Client: The site centres on the lone tyrosine of the target, an NADH dehydrogenase sequence from Spirochaetales, possibly a single domain. How does the minibinder meet it?

The target is: MTTITVCMGSSCYSKGNSQNAEIIQRFIKNNNLTDTVVVKGSLCSEQCKLGPNIKINDKFFSNVLPETIEGLLERELGINK

The starting binder is: SFGFPEPLEIEDEKGKLKLVFFQKDSVDEEGREVIVQRFYKSKEDKEPLAEQVIPKSEIKSPEDLAKYFEELLARVRKKL

Consultant: Every structure and outcome here is a computed prediction, plausible but unconfirmed by measurement. The binder's helix lies against that tyrosine, Tyr13, and its first strand pairs with the target's backbone at Gly41 and Leu43. Its opening loop rests on the target helix bearing Glu22, Gln25 and Arg26.

Client: What happens with alanine in place of Pro7 and leucine in place of Arg77 in the binder?

Consultant: The modelled interaction is about the same. Loop position 7 still only grazes target Gln25, and helix position 77 gives up a marginal contact with target Leu43. The starting design remains the incumbent, the best so far, on which each new design is built.

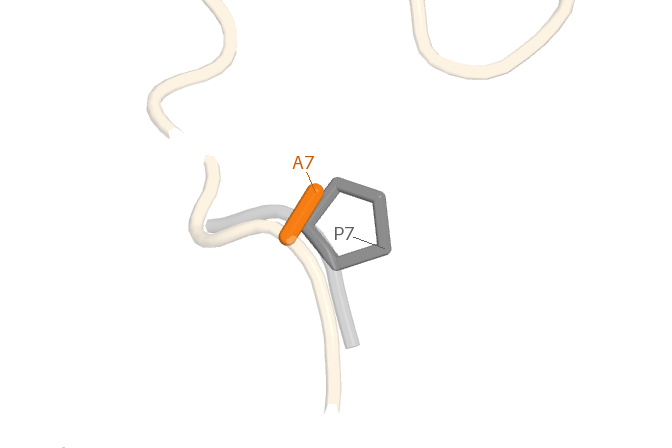
Alanine in place of Pro7, with the old side chain gray and the new orange; target residues, blue in close-ups, are too distant to appear here. Here and below, any dashes link polar atoms that lie close in one sampled model; the description keeps to bonds found in a majority of the models.

Client: And threonine in place of Pro62, in the helix?

Consultant: Predicted binding hardly changes. Threonine keeps the contact with target Ser14 and adds a hydrogen bond to its backbone, which may merely replace a bond to water. The incumbent stays.

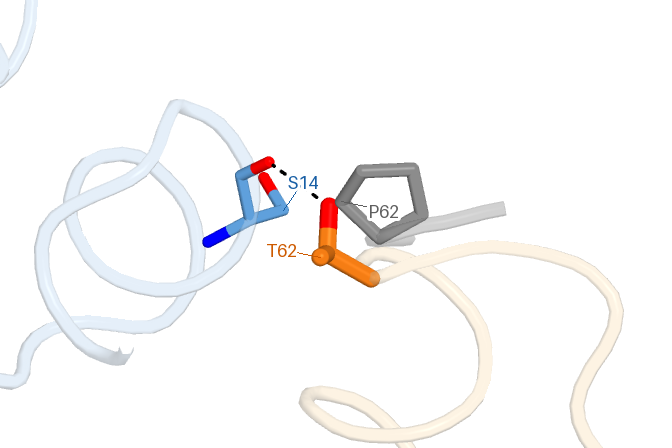
Threonine in place of Pro62, beside target Ser14.

Client: What about histidine in place of Gly3, in the opening loop?

Consultant: It is expected to bind about equally well and is not kept. A backbone hydrogen bond links position 3 to target Arg26, and binder Gln23 reaches target Ser18, without evident benefit.

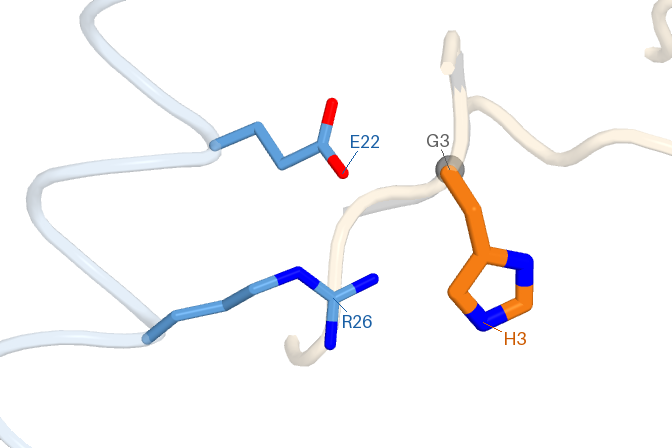
Histidine in place of Gly3, with target Glu22 and Arg26.

Client: How does lysine in place of Phe69, in the helix, fare?

Consultant: The modelled interaction gets stronger, and this design becomes the incumbent. Phenylalanine lies against target Met8, Tyr13 and Leu43. Lysine keeps the Tyr13 contact and donates a hydrogen bond to the Met8 backbone. Its carbon chain and polar tip seem to suit a spot offering both a ring and a carbonyl, even though binder Glu70 loses its bond to target Ser10.

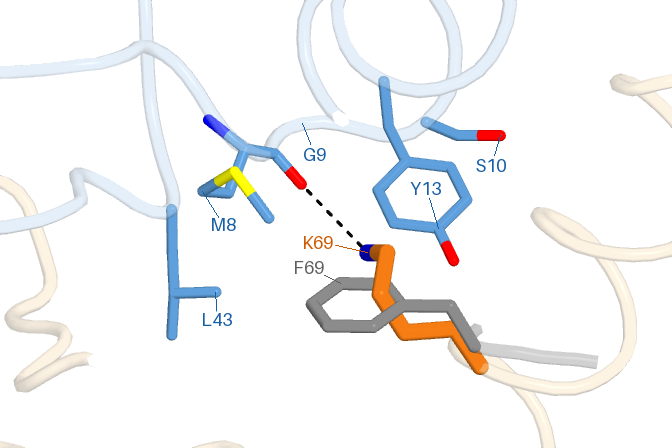
Lysine in place of Phe69, among target Met8, Tyr13 and Leu43.

Client: Suppose we put arginine in place of Ser1 and isoleucine in place of Lys69.

Consultant: That pair is predicted to destabilize the complex, so Lys69 stays. Isoleucine touches target Tyr13, but its side chain cannot hydrogen-bond to Met8, and binder Gln23 loses its bond to that tyrosine. The new arginine also brings positive charge near target Arg26. Either mutation could be responsible.

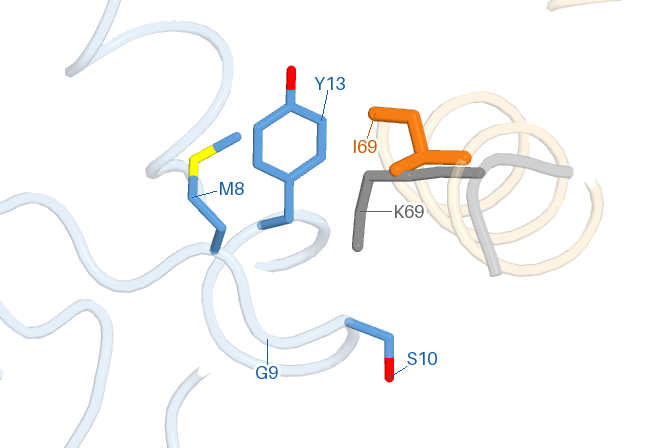
Isoleucine in place of Lys69, near target Met8 and Tyr13.

Client: What of tryptophan in place of Ser1 with threonine in place of Glu6?

Consultant: This design is expected to be a much weaker binder and is dropped. Tryptophan skims target Glu22 as serine does, and position 6 keeps its backbone bond to target Gln25. Binder Pro5 loses contact with target Arg26, but that hardly explains so large an effect.

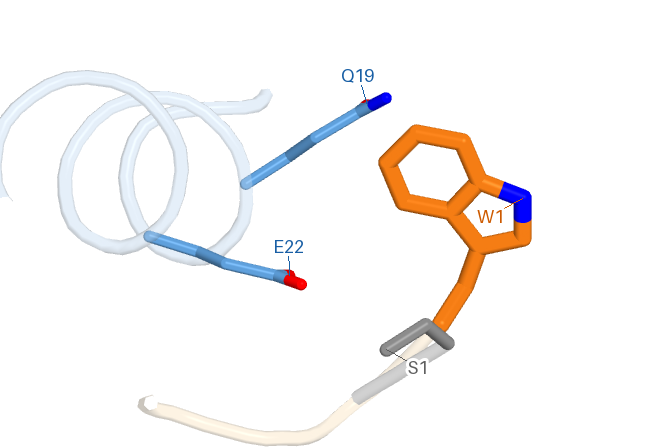
Tryptophan in place of Ser1, with target Gln19 and Glu22.

Client: And asparagine in place of Phe2 with proline in place of Glu9?

Consultant: The modelled interaction gets much stronger, and both mutations enter the incumbent. Asn2 just brushes target Glu22, where phenylalanine has no lasting contact. Pro9 keeps the strand's backbone bond to target Gly41, since proline can still accept through its carbonyl. Binder Gln23 and Gln37 gain hydrogen bonds to target Ser18 and Tyr13, respectively. Proline may stiffen the strand in a useful shape, but neither mutation can be credited alone.

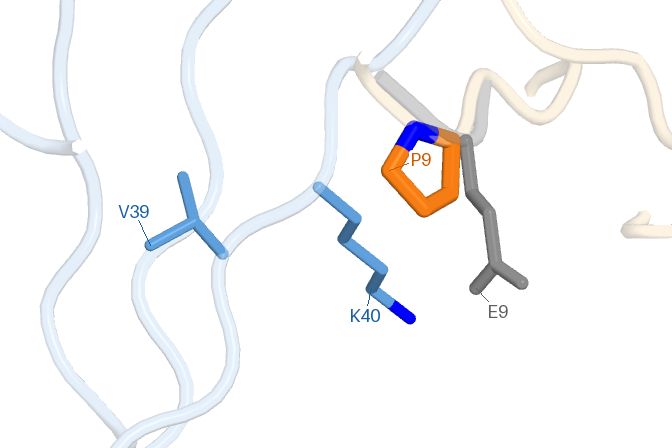
Proline in place of Glu9, beside target Val39 and Lys40.

Client: What does asparagine in place of Gly3 do?

Consultant: It leaves predicted stability essentially unchanged. A glancing contact with target Arg26 becomes a backbone hydrogen bond, which, as with histidine, seems to add little. Gly3 stays.

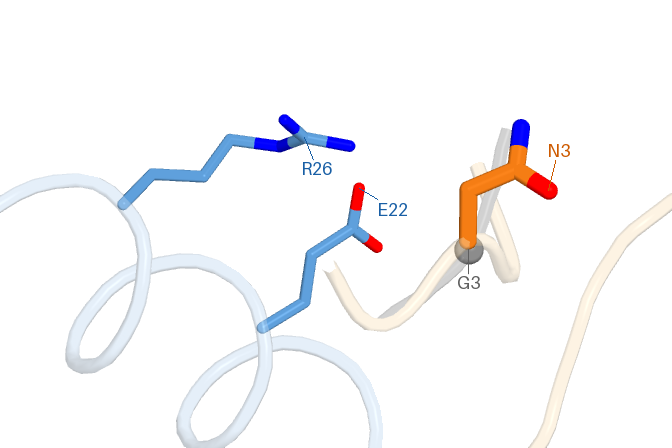
Asparagine in place of Gly3, near target Glu22 and Arg26.

Client: In the first strand, how about threonine in place of Pro9 and arginine in place of Glu11?

Consultant: A far weaker binder is expected, with no reliable placement on the target, so the new contacts are unknown. In the incumbent, which stays, Glu11 forms a salt bridge with target Lys40. Arginine would put like charges together there, and losing proline might loosen the strand, but both explanations are inferences.

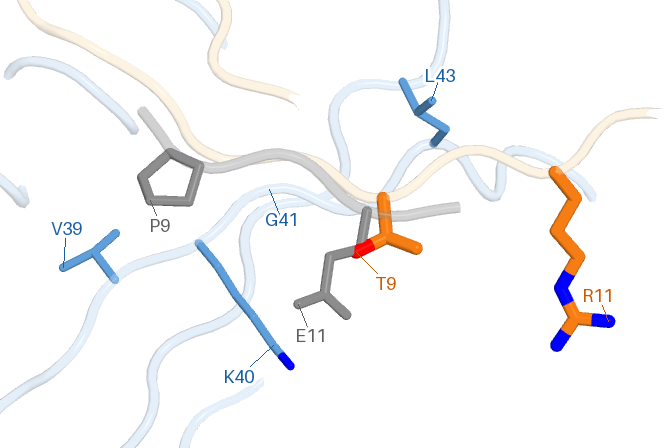
Arginine in place of Glu11 and threonine in place of Pro9, overlaid on the incumbent's pose by target Val39, Lys40, Gly41 and Leu43.

Client: And tyrosine in place of Glu11 with histidine in place of Glu13?

Consultant: The modelled interaction holds level, and neither is adopted. Tyr11 trades the salt bridge for packing against target Lys40 while preserving the backbone pairing. His13, in the following loop, meets target Cys44 as glutamate does. The salt bridge therefore looks replaceable.

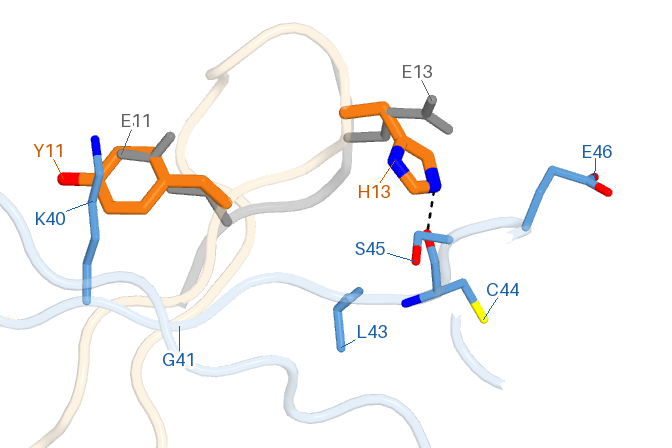
Tyrosine in place of Glu11 and histidine in place of Glu13, along target Lys40, Gly41, Leu43 and Cys44.

Client: What if the incumbent has phenylalanine in place of Lys69?

Consultant: The reversal is predicted to destabilize the complex. The ring regains nonpolar contact with target Met8 and Leu43, but the bond to the Met8 backbone goes, as does binder Gln23's bond to target Ser18. Lysine stays, its polar tip apparently worth more than the extra packing.

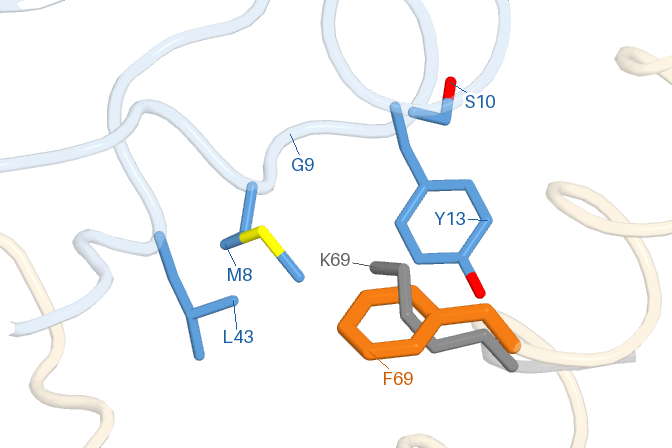
Phenylalanine in place of Lys69, among target Met8, Tyr13 and Leu43.

Client: How about histidine in place of Gly3 plus tyrosine in place of Asp12?

Consultant: The modelled interaction gets much weaker, and no trustworthy bound arrangement emerges, so both are discarded. Histidine alone is neutral in the starting design, which casts suspicion on Tyr12. Yet binder Asp12 only grazes target Leu43, so contacts offer no explanation. It may help shape the loop after the pairing strand.

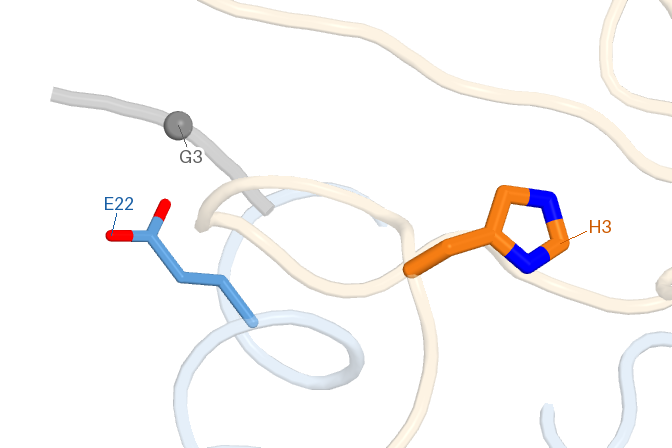
Histidine in place of Gly3, overlaid on the incumbent's pose near target Glu22.

Client: And asparagine in place of Gly3 with tyrosine in place of Ala66?

Consultant: This is expected to be a weaker binder, and the incumbent stands. Asn3 again bonds to target Arg26 and is neutral alone, which implicates Tyr66. In the helix, alanine sits against target Tyr13, whereas tyrosine also spreads over target Gly9 and Ser10. It probably crowds its neighbours, since binder Gln37 loses its bond to Tyr13 and binder Glu70 its contact with Ser10.

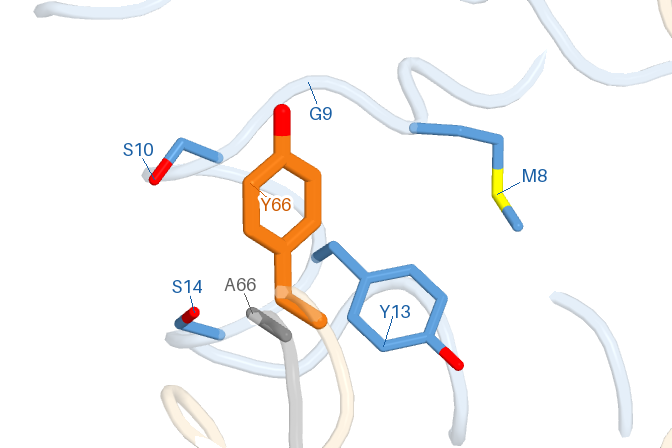
Tyrosine in place of Ala66, by target Gly9, Ser10 and Tyr13.

Client: What comes of leucine in place of Ile10?

Consultant: Predicted binding is much the same. Both side chains reach from the strand to target Met8, Gly41 and Leu43, suggesting that this nonpolar patch accepts either branching pattern. Ile10 is retained.

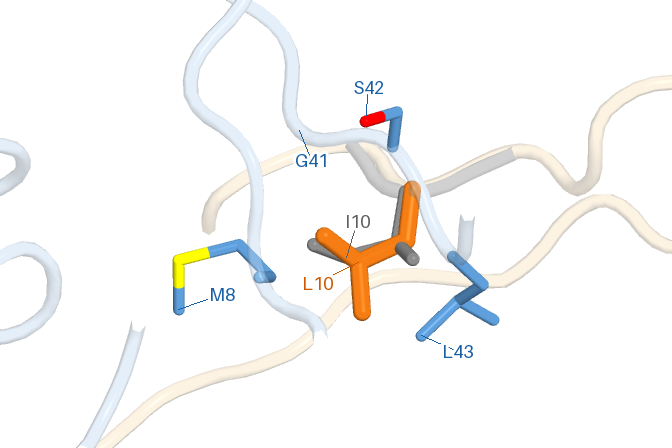
Leucine in place of Ile10, with target Met8, Gly41 and Leu43.

Client: Consider threonine in place of Glu6 and phenylalanine in place of Gln23.

Consultant: Together they are predicted to destabilize the complex greatly, and neither is kept. On the second strand, phenylalanine touches target Ser18 but cannot reproduce glutamine's hydrogen bonds to it and Tyr13. Binder Gln37 and Ala66 also lose hold of that tyrosine, and position 6 loses its backbone bond to target Gln25. The broken polar network is a plausible cause, though Thr6 also appears in the poorly faring Trp1 design and may share the blame.

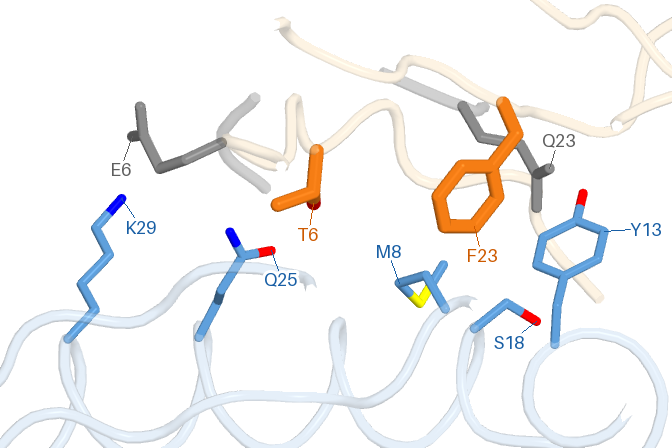
Phenylalanine in place of Gln23 and threonine in place of Glu6, with target Tyr13, Ser18 and Gln25.

Client: What about asparagine in place of Glu13 and glutamine in place of Leu73?

Consultant: No real change in binding is expected, so the incumbent remains. Binder Asn13 lets go of target Cys44, and Gln73 in the helix only skims target Leu43. Those contacts may be minor, or offset by new ones between the opening loop and target Glu22 and Arg26.

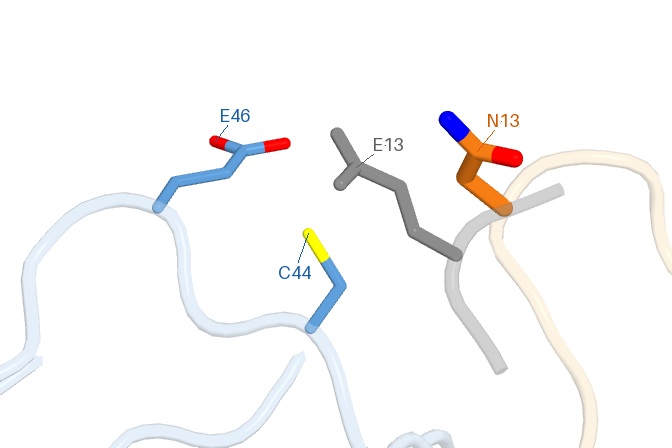
Asparagine in place of Glu13, with target Cys44 and Glu46.

Client: And asparagine in place of Gly3 with threonine in place of Phe4?

Consultant: The modelled interaction gets far weaker, and the pair is set aside. Phe4 covers target Ala21 and Glu22, while neither new residue keeps a lasting contact, and binder Pro5 slips off target Glu22 and Gln25. Since Asn3 alone is neutral, the likely cause is the loss of a hydrophobic anchor for the loop.

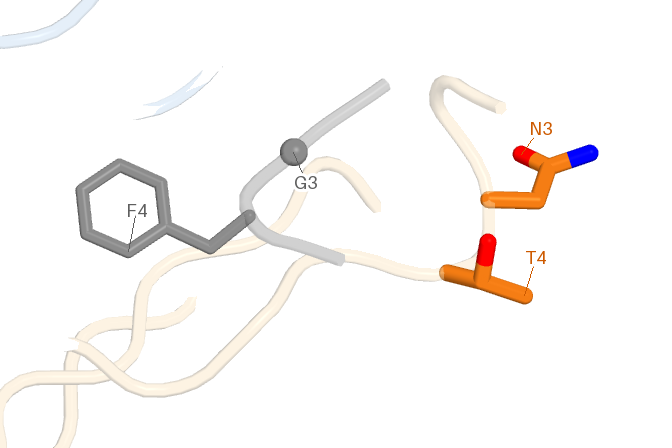
Threonine in place of Phe4 and asparagine in place of Gly3, with the old binder overlaid on the new pose and no target residue near enough to show.

Client: How does leucine in place of Phe4 do alongside phenylalanine in place of Lys69?

Consultant: A weaker binder is expected, leaving the incumbent as it is. Phe69 again forfeits the bond to target Met8's backbone, and binder Gln23 and Gln37 lose bonds to target Ser18 and Tyr13. That mutation alone gives a similar setback, so leucine, which still covers target Ala21 and Glu22, may be tolerated.

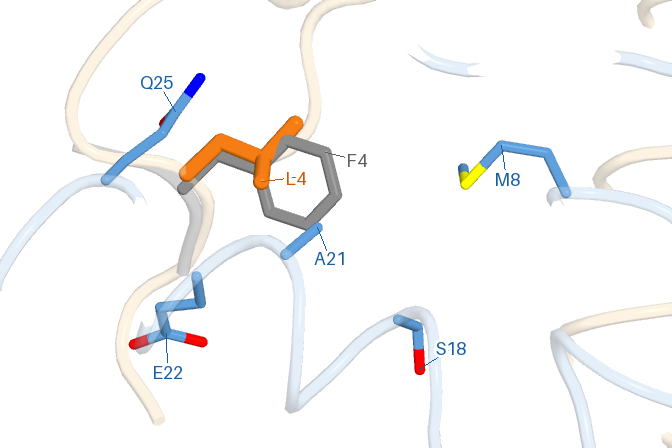
Leucine in place of Phe4, near target Ala21 and Glu22.

Client: What happens with methionine in place of Pro62 and alanine in place of Val76?

Consultant: These helix mutations are predicted to stabilize the complex, and both join the incumbent. Methionine rests against target Ser14 as proline does, and position 76 has no persistent target contact either way. The contacts do not explain the gain. Both new residues generally favor helices, which might help, but their effects cannot be separated.

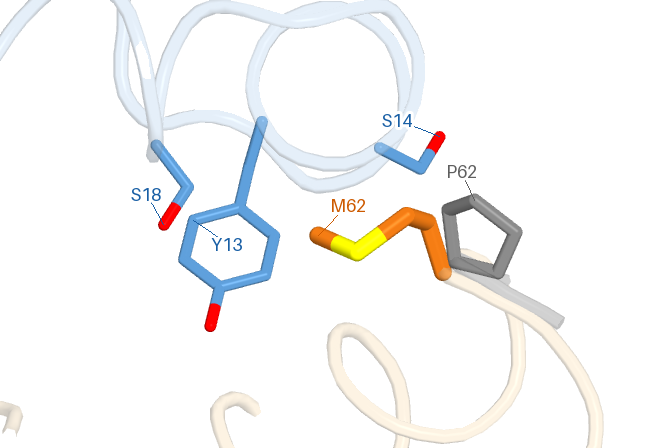
Methionine in place of Pro62, with target Tyr13, Ser14 and Ser18.

Client: Which design is best overall?

Consultant: That one, which is expected to be a much stronger binder than the start. It carries Asn2, Pro9, Met62, Lys69 and Ala76.

Its sequence is: SNGFPEPLPIEDEKGKLKLVFFQKDSVDEEGREVIVQRFYKSKEDKEPLAEQVIPKSEIKSMEDLAKYKEELLARARKKL

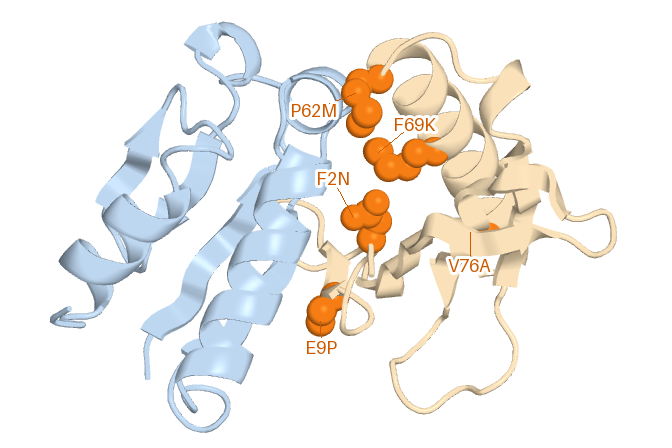
The final complex, with the target pale blue, the binder pale orange and side chains that differ from the start as orange spheres.

Client: So what does this target want from a binder?

Consultant: Around target Tyr13, the predictions favor close packing combined with hydrogen bonds. The clearest case is binder Lys69, which lies against the ring and bonds to target Met8's backbone. Less directly, they support glutamines at binder positions 23 and 37 and a small residue at 66.

Along target Gly41 and Leu43, they favor a paired strand, with isoleucine or leucine at binder position 10 and glutamate or perhaps tyrosine at 11, facing target Lys40. The opening loop appears to need a sizeable hydrophobic residue at 4. Binder Pro9 with Asn2, and Met62 with Ala76, are supported only as pairs, while added hydrogen bonds at 3 or 62 bring little.

The predictions argue against phenylalanine at binder position 69, and probably against bulk at 66 or a small polar residue at 4. With less certainty, because the mutations come in pairs, they also disfavor threonine at 6, tyrosine at 12, phenylalanine at 23, and positive charge beside target Arg26 or Lys40.